Side-chain requirements of a minibinder against a bacterial cupin

The target is a bacterial cupin type-2 domain-containing protein.

Target sequence: MADKTVSYAKEFSKPDERREFKGHGHLDVLSFENGREGVSIGKGVFEPGWKWTNDLKPLAGTESCEAEHTGYCLKGKMVIKMNDGKEFTIKEGEAFYISPGHDAWVVGNEPCELLDFSGFREYAKAKDKKEAA

Starting binder sequence: VTFAEYKGAPLGFSNTPKMAEAVIRNLERFLRQSTDPEERAEIIRALRAARRDLRANEARERRRAQ

Structure prediction before any mutation:
């Protein structure tokens, strides 16, 4: 794994992994085995009605999302509500940083599509499980 | 929530100590509940990976605090 030295590109139409929001969209992951710990990029498609507290909290086991996110909004809108009560809306064409401790939900009747550059080593190791299947 | 459902959900981001800790807690719970040898082996591998992530996240937080 650590001995890959070539430059290459991938496309989200052939993701290394896809995970579902049970009717509220999906997350596609592209993994690159470059650099120190590998890098992953996510593309989330969040359908109208998606909300972290409803769709992910029952699985996460935390009161709020404690992940750190850096990304870019490709389409649609998403509200981020920080635990301290501050809110802001991520809109098409905006890059964003979201610190730990938040909820989030899709605004309007159109999907929100986000790139997320905050992937970490868990996704790089998850493809070993995919290959074993 | 079963391990199969958890594994298929978009919860792979353990890029902070708190998220890595939550992942470890969930996997430990699933291991206590699982009786299928293949599933148990998969959970143990996932736990090993999540514990490595926790250590890396903690190291990164220490560097950021310097």
């Amino acid at each position: 794994m650590a001995d890959k030295t070539v430059s290459y590109a991938k496309e989200f139409s052939k993701p290394d992994e896809r995970r579902e929001f049970k009717g509220h969209g999906h997350l596609d992951v592209l993994s690159f085995e470059n650099g120190r710990e590998g890098v992953s990029i996510g593309k989330g498609v969040f359908e109208p009605g998606w909300k972290w507290t409803n769709d992910l909290k029952p699985l996460a086991g935390t009161e709020s999302c404690e992940a750190e996110h850096t990304g870019y909004c490709l389409k649609g809108k998403m509200v981020i509500k920080m635990n301290d009560g501050k809110e802001f809306t991520i809109k098409e064409g905006e890059a964003f940083y979201i610190s730990p401790g938040h909820d989030a939900w899709v605004v309007g009747n159109e999907p929100c599509e986000l790139l997320d550059f905050s992937g970490f080593r868990e996704y790089a190791k998850a493809k070993d499980k995919k290959e074993a299947a | 929530v079963t391990f199969a459902e958890y594994k298929g959900a978009p919860l792979g981001f353990s890029n902070t100590p708190k998220m890595a800790e939550a992942v470890i807690r969930n996997l430990e719970r699933f291991l206590r509940q699982s009786t299928d040898p293949e599933e148990r082996a998969e959970i143990i591998r996932a736990l090993r990976a999540a514990r490595r992530d926790l250590r890396a996240n903690e190291a990164r937080e220490r560097r950021r605090a310097q």

All structures and changes in binding described here are computational predictions, unconfirmed by measurement.

The starting design serves as the reference, the best design so far. The first variant introduces Ala4Glu, Ser14Leu and Gln33Glu at binder positions without a stable target contact. The short version for this set: likely worse binding. Leu14 reaches target Tyr123 while both glutamates stay unengaged, so the contacts do not explain the decline.

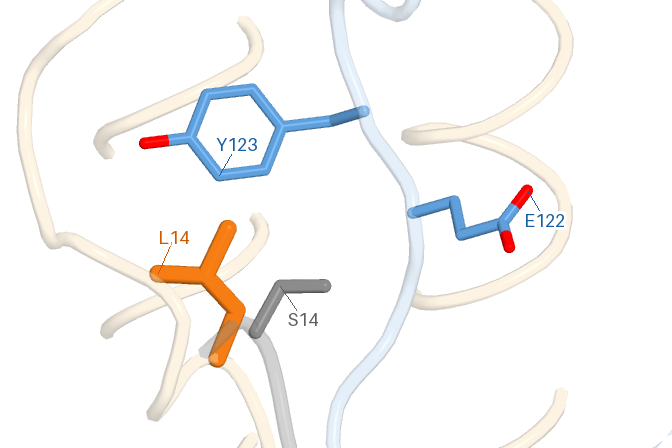
Ser14Leu with target Glu122 and Tyr123, showing the old side chain in gray, the new one in orange and the target's residues in blue. The close-ups each come from a single predicted structure, whose polar contacts are dashed; a bond that most other predictions lack is treated as absent in the text.

The next variant combines Ala22Met, Arg52Trp and Arg60Gly. Ala22 grazes target Ala60 and Thr62, Arg60 grazes target Glu68 and Phe120, and Arg52 has no lasting partner. In the predictions, these mutations appear to compromise binding severely. No reliable pose emerges. Methionine may crowd the target's loop, and glycine may destabilize the binder's third helix.

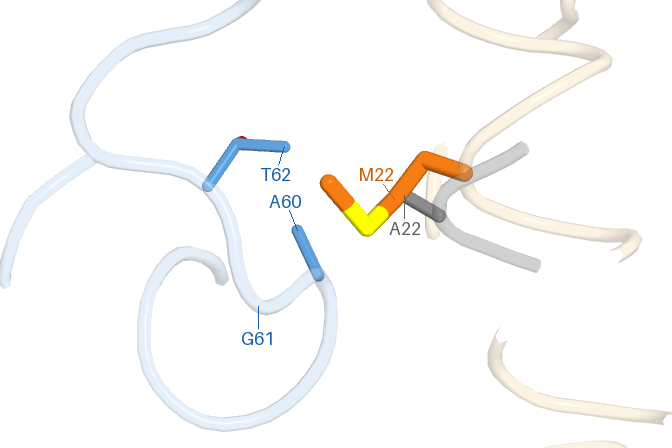
Ala22Met beside target Ala60, Gly61 and Thr62.

Glu5Leu, Ala49Val and Ala56Arg alter one unengaged residue and two third-helix alanines, which rest against target Lys125 and Phe120, respectively. Together they likely disfavor complex formation strongly. The binder cannot be placed with confidence, possibly because arginine is too large for the space beside target Phe120.

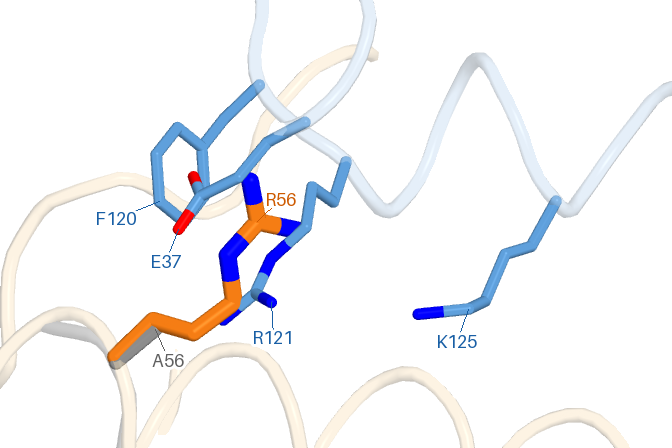
Ala56Arg, overlaid on the reference pose, with target Glu37, Phe120, Arg121 and Lys125.

Asn26Ile comes with Asp53Asn and Ala56Asp. Asn26 hydrogen-bonds to the backbone of target Leu59 and Ala60, Asp53 lies near the like-charged target Glu122, and Ala56 meets target Phe120. The expected result: worse binding. The pose shifts, Ile26 merely rests on target Ala60, and positions 53 and 56 disengage. The lost hydrogen bonds may outweigh any relief from charge repulsion.

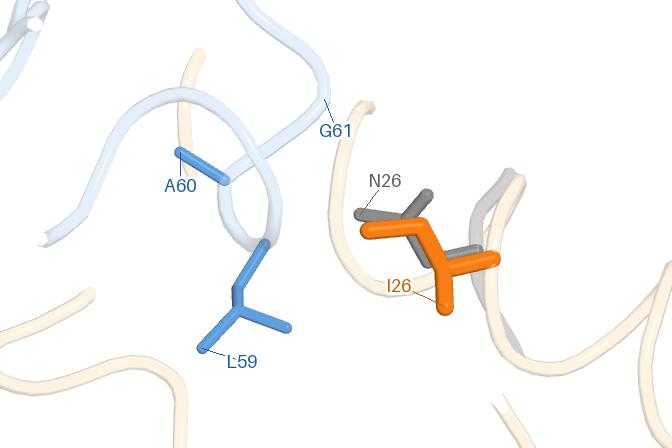
Asn26Ile with target Leu59, Ala60 and Gly61.

Another variant carries Asn15Ile, Arg25Ala and Arg63His. Asn15, in the binder's loop, hydrogen-bonds to the backbone of target Glu68 and Ser118; Arg25 skims target Gly61 and Thr62, and Arg63 has no firm contact. As modelled, the set appears to weaken binding greatly. No dependable complex forms, plausibly because isoleucine cannot supply the amide's hydrogen bonds.

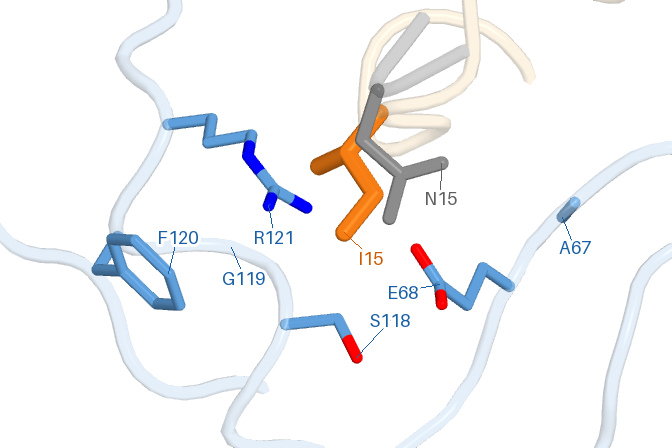
Asn15Ile with target Ala67, Glu68 and Ser118 through Arg121.

Tyr6Glu, Phe13Leu and Ala46Leu follow. Tyr6 lies against target Leu59, Phe13 against target Gly119 and Tyr123, and Ala46 just reaches target Lys129. This combination likely disfavors association by a wide margin. The pose becomes uncertain, and removing two aromatic rings may cost too much nonpolar contact.

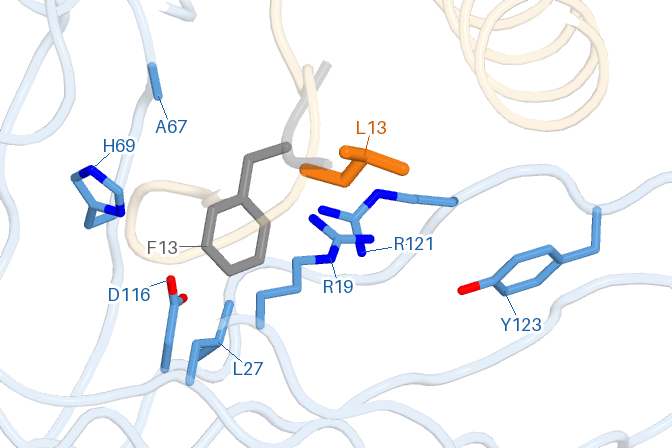
Phe13Leu amid target residues including Leu27, His69, Asp116 and Tyr123.

Tyr6Gln, Gly12Arg and Arg64Thr replace, in order, the ring on target Leu59, a loop glycine brushing target Arg19, and the salt-bridge partner of target Glu68. In brief: likely much worse binding. No convincing pose is found. Besides the lost ring and charge pair, Arg12 could restrict the binder's loop or repel target Arg19.

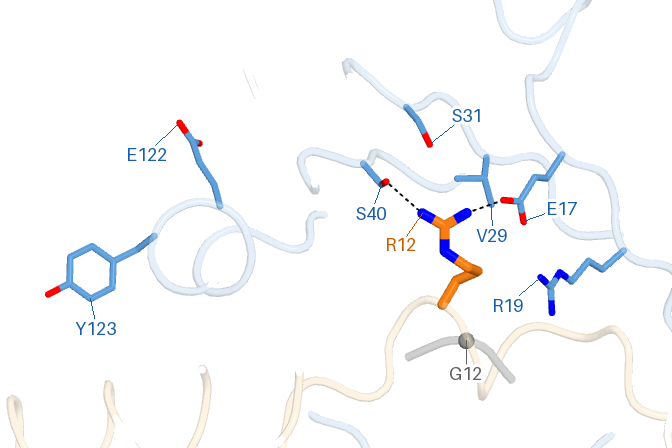
Gly12Arg with neighboring target residues including Glu17, Arg19, Val29 and Ser40.

Lys7Glu, Pro10Val and Asn15Asp are tested together. Lys7 skims target Arg19, Pro10 nestles among target Arg19, Glu20, Phe21, Leu27 and Leu56, and Asn15 bonds to the target's backbone. By the calculations, they appear to impair binding severely. The binder's position is unresolved. Valine lacks proline's rigid ring, while aspartate loses the amide's hydrogen-bond donor and brings negative charge near target Glu68; either could contribute.

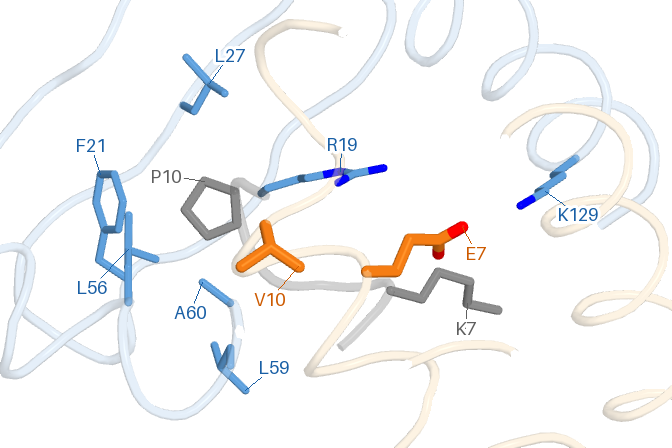
Pro10Val and Lys7Glu, overlaid on the reference pose, with target residues including Arg19, Phe21, Leu27 and Leu56.

Pro10Ala, Lys18Arg and Asn26Lys alter that same proline, a lysine lying against target Glu66, and the asparagine bonded to target Leu59 and Ala60. The three likely disfavor complex formation. Arg18 keeps its partner, but Ala10 retains only target Phe21, Lys26 loses the hydrogen bonds, and binder Leu11 leaves target Leu56. The binder's hold on this patch seems to loosen.

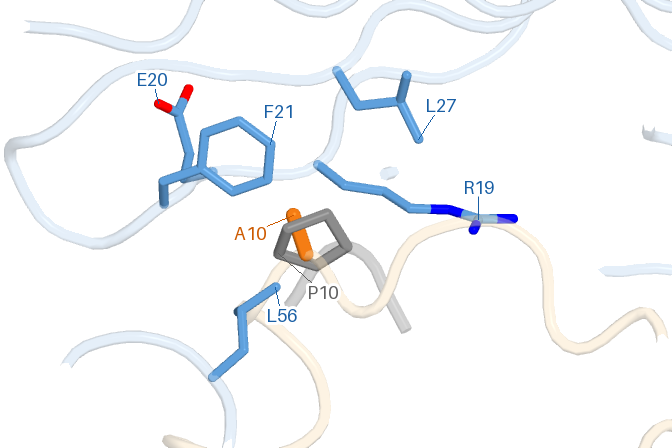
Pro10Ala with target Arg19, Glu20, Phe21, Leu27 and Leu56.

Asn15Leu, Arg25Asn and Arg64His change both binder residues that engage target Glu68, along with the arginine skimming target Gly61 and Thr62. The prediction, in short: far worse binding. No trustworthy pose results. Leucine's side chain cannot hydrogen-bond and histidine is short and mostly neutral, so both polar links are probably lost.

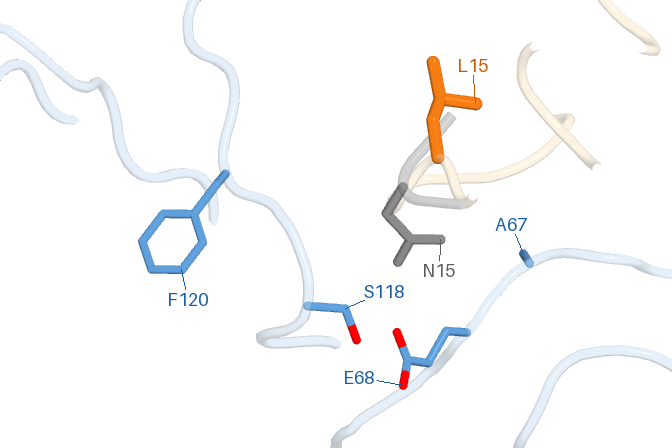
Asn15Leu with target Ala67, Glu68, Ser118 and Phe120.

Glu5Gln, Gly8Ser and Ala22Leu affect an unengaged glutamate, a glycine bordering target Arg19 and Glu20, and the alanine near target Ala60 and Thr62. In the models, they appear to compromise binding heavily. The complex is poorly defined. As with methionine, added bulk at position 22 is a plausible but unisolated cause.

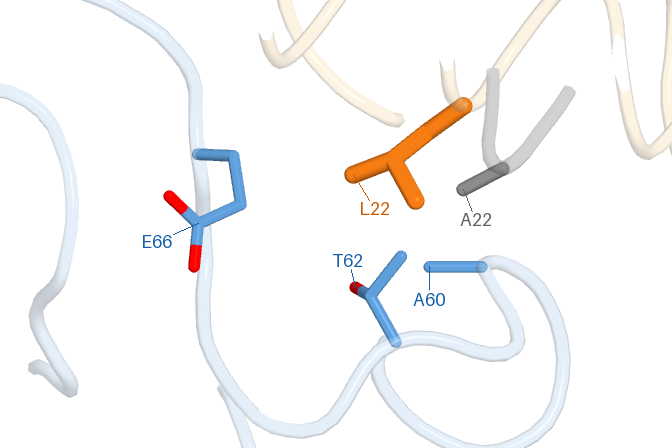
Ala22Leu with target Ala60, Thr62 and Glu66.

Ala22Lys, Val23Ile and Arg64Ile alter that alanine, its unengaged neighbor and the salt bridge to target Glu68. They likely disfavor complex formation strongly. Again no pose is credible, consistent with crowding at position 22, loss of the charge pair, or both.

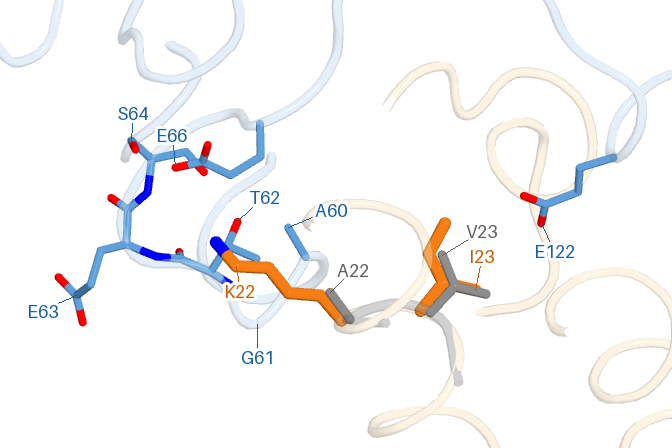
Ala22Lys and Val23Ile, overlaid on the reference pose, with target residues including Ala60, Thr62 and Glu66.

Gly8Asn is combined with Ser14Leu and Ala20Asn. Gly8 lightly contacts target Arg19 and Glu20, and the other two have no regular partner. The short version for this set: likely better binding, making it the new reference. Asn8 only brushes target Arg19, and Leu14 and Asn20 stay unengaged. The pose shifts, giving binder Lys7 a backbone hydrogen bond to target Arg19 while Pro10 and Leu11 release target Leu27 and Leu56, respectively. The benefit may be indirect and cannot be assigned to one mutation.

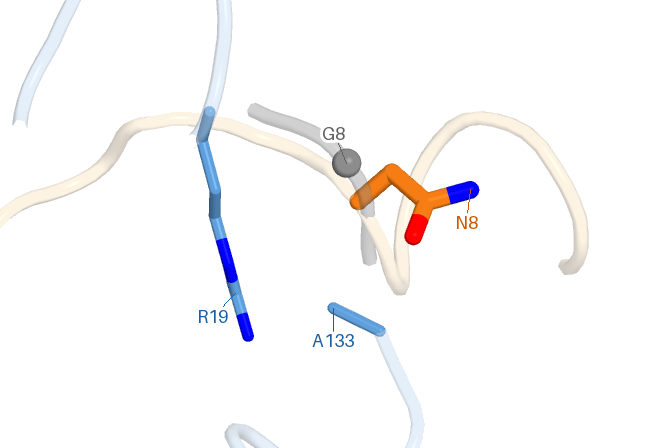
Gly8Asn with target Arg19 and Ala133.

Glu28Arg, Gln33Glu and Ala49Val alter helical positions that lack stable target contacts in this reference. Computationally, the set appears to be neutral, and it is not retained. Val49 meets target Tyr123, while a salt bridge between binder Arg63 and target Glu122 disappears. The two changes may offset each other or simply matter little.

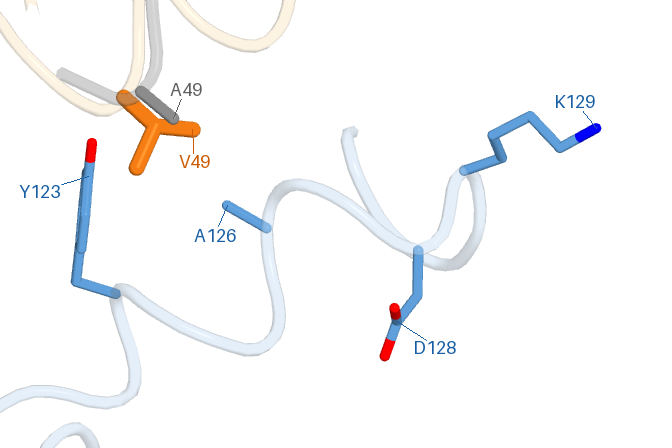
Ala49Val with target Tyr123, Ala126, Asp128 and Lys129.

Ala4Glu, Asn8Asp and Val23Glu add three acidic groups where only Asn8 touches the target, lightly, at Arg19. Together they likely favor complex formation, and this variant becomes the reference. Neither glutamate engages the target, but binder Leu11 regains target Leu56, although Arg63 loses its bridge to target Glu122. Asp8 may complement target Arg19 electrostatically, but their contact remains marginal and the cause is uncertain.

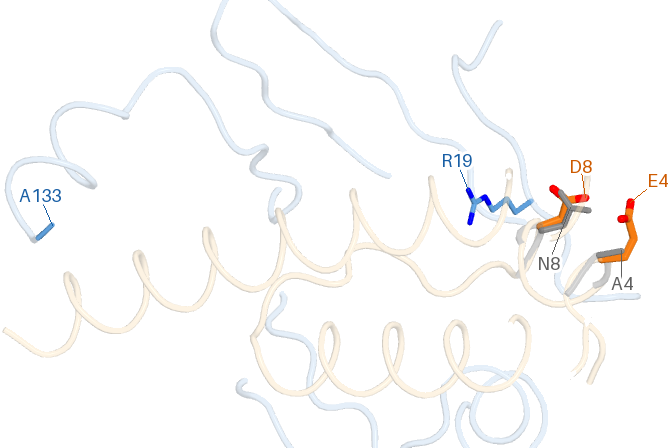
Asn8Asp and Ala4Glu with target Arg19 and Ala133.

Lys7Ala, Pro10Ala and Glu38Lys replace a lysine now just touching target Arg19, the proline again seated among five target residues, and an unengaged glutamate. The expected result: much worse binding. In a shifted pose, Ala7 meets target Tyr123 and Lys125, Ala10 keeps only target Phe21 and Leu27, and binder Ala9 loses its backbone hydrogen bond to target Arg19. Proline may help hold the loop in register.

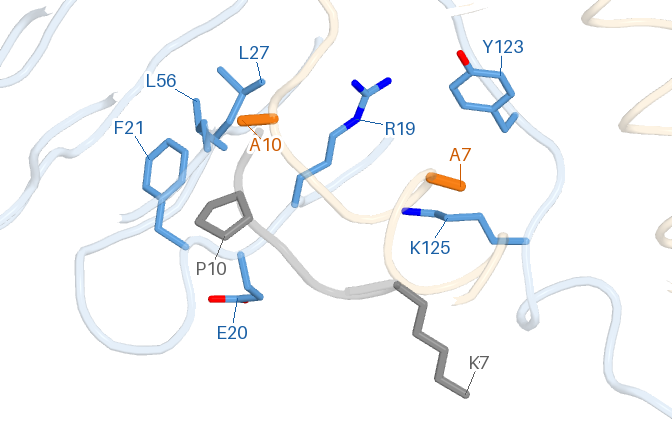
Pro10Ala and Lys7Ala with target residues including Arg19, Phe21, Leu27, Tyr123 and Lys125.

Ala9Val, Phe13Tyr and Arg60Val come next. Ala9 bonds through the backbone to target Arg19 and touches target Leu59, while Arg60 grazes target Phe120. Phe13 now sits against target Val29, Ser40, Ile41, Gly42, Asp116, Ser118 and Gly119. As modelled, the mutations appear to reduce binding sharply. The pose moves, Val9 loses the hydrogen bond, Val60 disengages, and Tyr13 lies against target His69, Asp116 and Phe120. Binder Asn15 also releases target Ser118, and new polar contacts elsewhere evidently do not compensate. The phenylalanine's site may lack room for a hydroxyl.

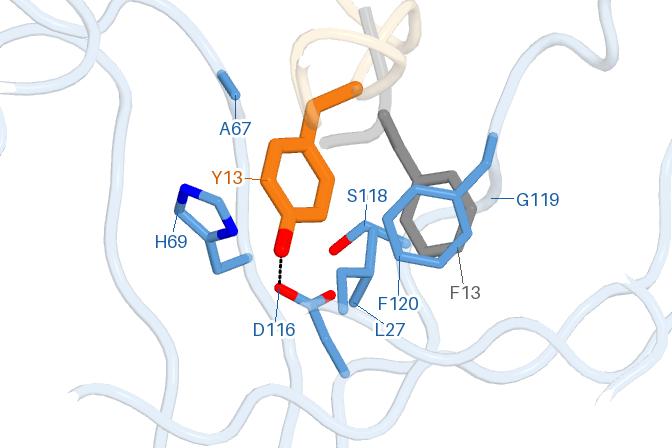
Phe13Tyr with target residues including His69, Asp116, Ser118 and Phe120.

Lys7Arg, Leu11Phe and Asn15Pro change the lysine near target Arg19, the leucine covering target Leu56, Leu59 and Ala60, and the asparagine bonded to target Glu68 and Ser118. They likely disfavor association strongly. As the pose shifts, Arg7 reaches target Lys127 and Phe11 keeps the leucine's partners, but Pro15 detaches and binder Phe13 loses several contacts. Proline, unable to donate hydrogen bonds, probably unsettles the loop.

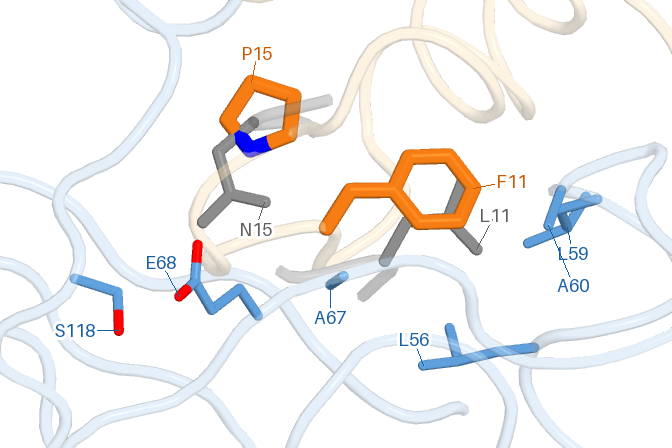
Leu11Phe and Asn15Pro with target Leu56, Leu59, Ala60, Ala67, Glu68 and Ser118.

Leu11Val, Lys18Tyr and Ala22Leu alter that leucine, the lysine against target Glu66, and the alanine bordering target Ala60 through Thr62. In brief: likely far worse binding. The model settles on no clear pose. Valine may be too short, tyrosine removes a complementary charge, and position 22 is again enlarged.

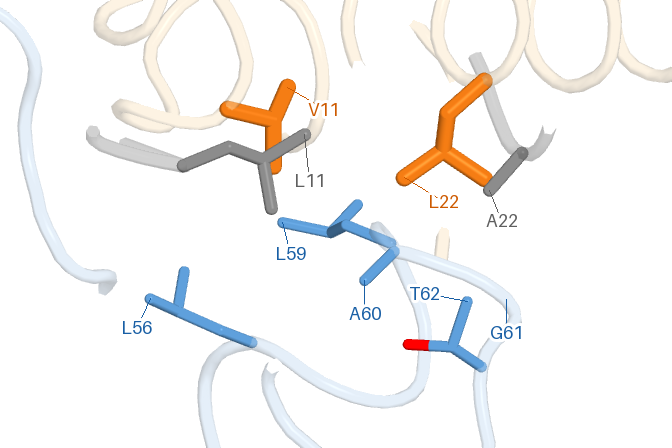
Leu11Val and Ala22Leu with target Leu56 and Leu59 through Thr62.

The best design overall is the variant made with Ala4Glu, Asn8Asp and Val23Glu. Relative to the start it carries Ala4Glu, Gly8Asp, Ser14Leu, Ala20Asn and Val23Glu, and it is predicted to bind far better, with a confidently modelled interface.

Final binder sequence: VTFEEYKDAPLGFLNTPKMNEAEIRNLERFLRQSTDPEERAEIIRALRAARRDLRANEARERRRAQ

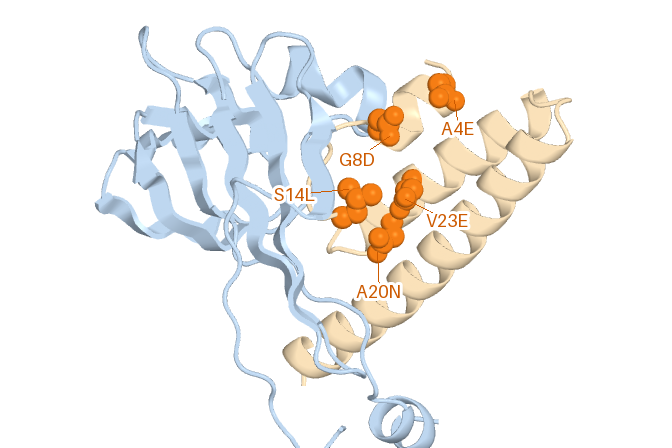
The final complex, with the target pale blue, the binder pale orange and side chains that differ from the start as orange spheres.

Because every variant changes several residues, preferences at single positions remain inferences. The predictions favor an intact binder loop: Ala9 with its backbone bond to target Arg19, rigid Pro10 against target Phe21, Leu27 and Leu56, and phenylalanine at position 13 against the target's strands around Val29, Ser40 and Asp116. Nonpolar Leu11, supported by Tyr6 and Val1, covers the target's Leu59 patch.

They also favor asparagine at binder positions 15 and 26, whose amides bond to the target's backbone, and arginine at 64 opposite target Glu68. Binder Thr16, Lys18 and Met19 complete the interface along target Glu66 and Ala67.

The changes to avoid are bulk at position 22, loss of the hydrogen-bonding amides or the Arg64 charge, and replacement of Tyr6, Pro10, Leu11 or Phe13. The predicted gains come from positions with little or no target contact, where mostly polar or acidic substitutions leave these anchoring side chains in place.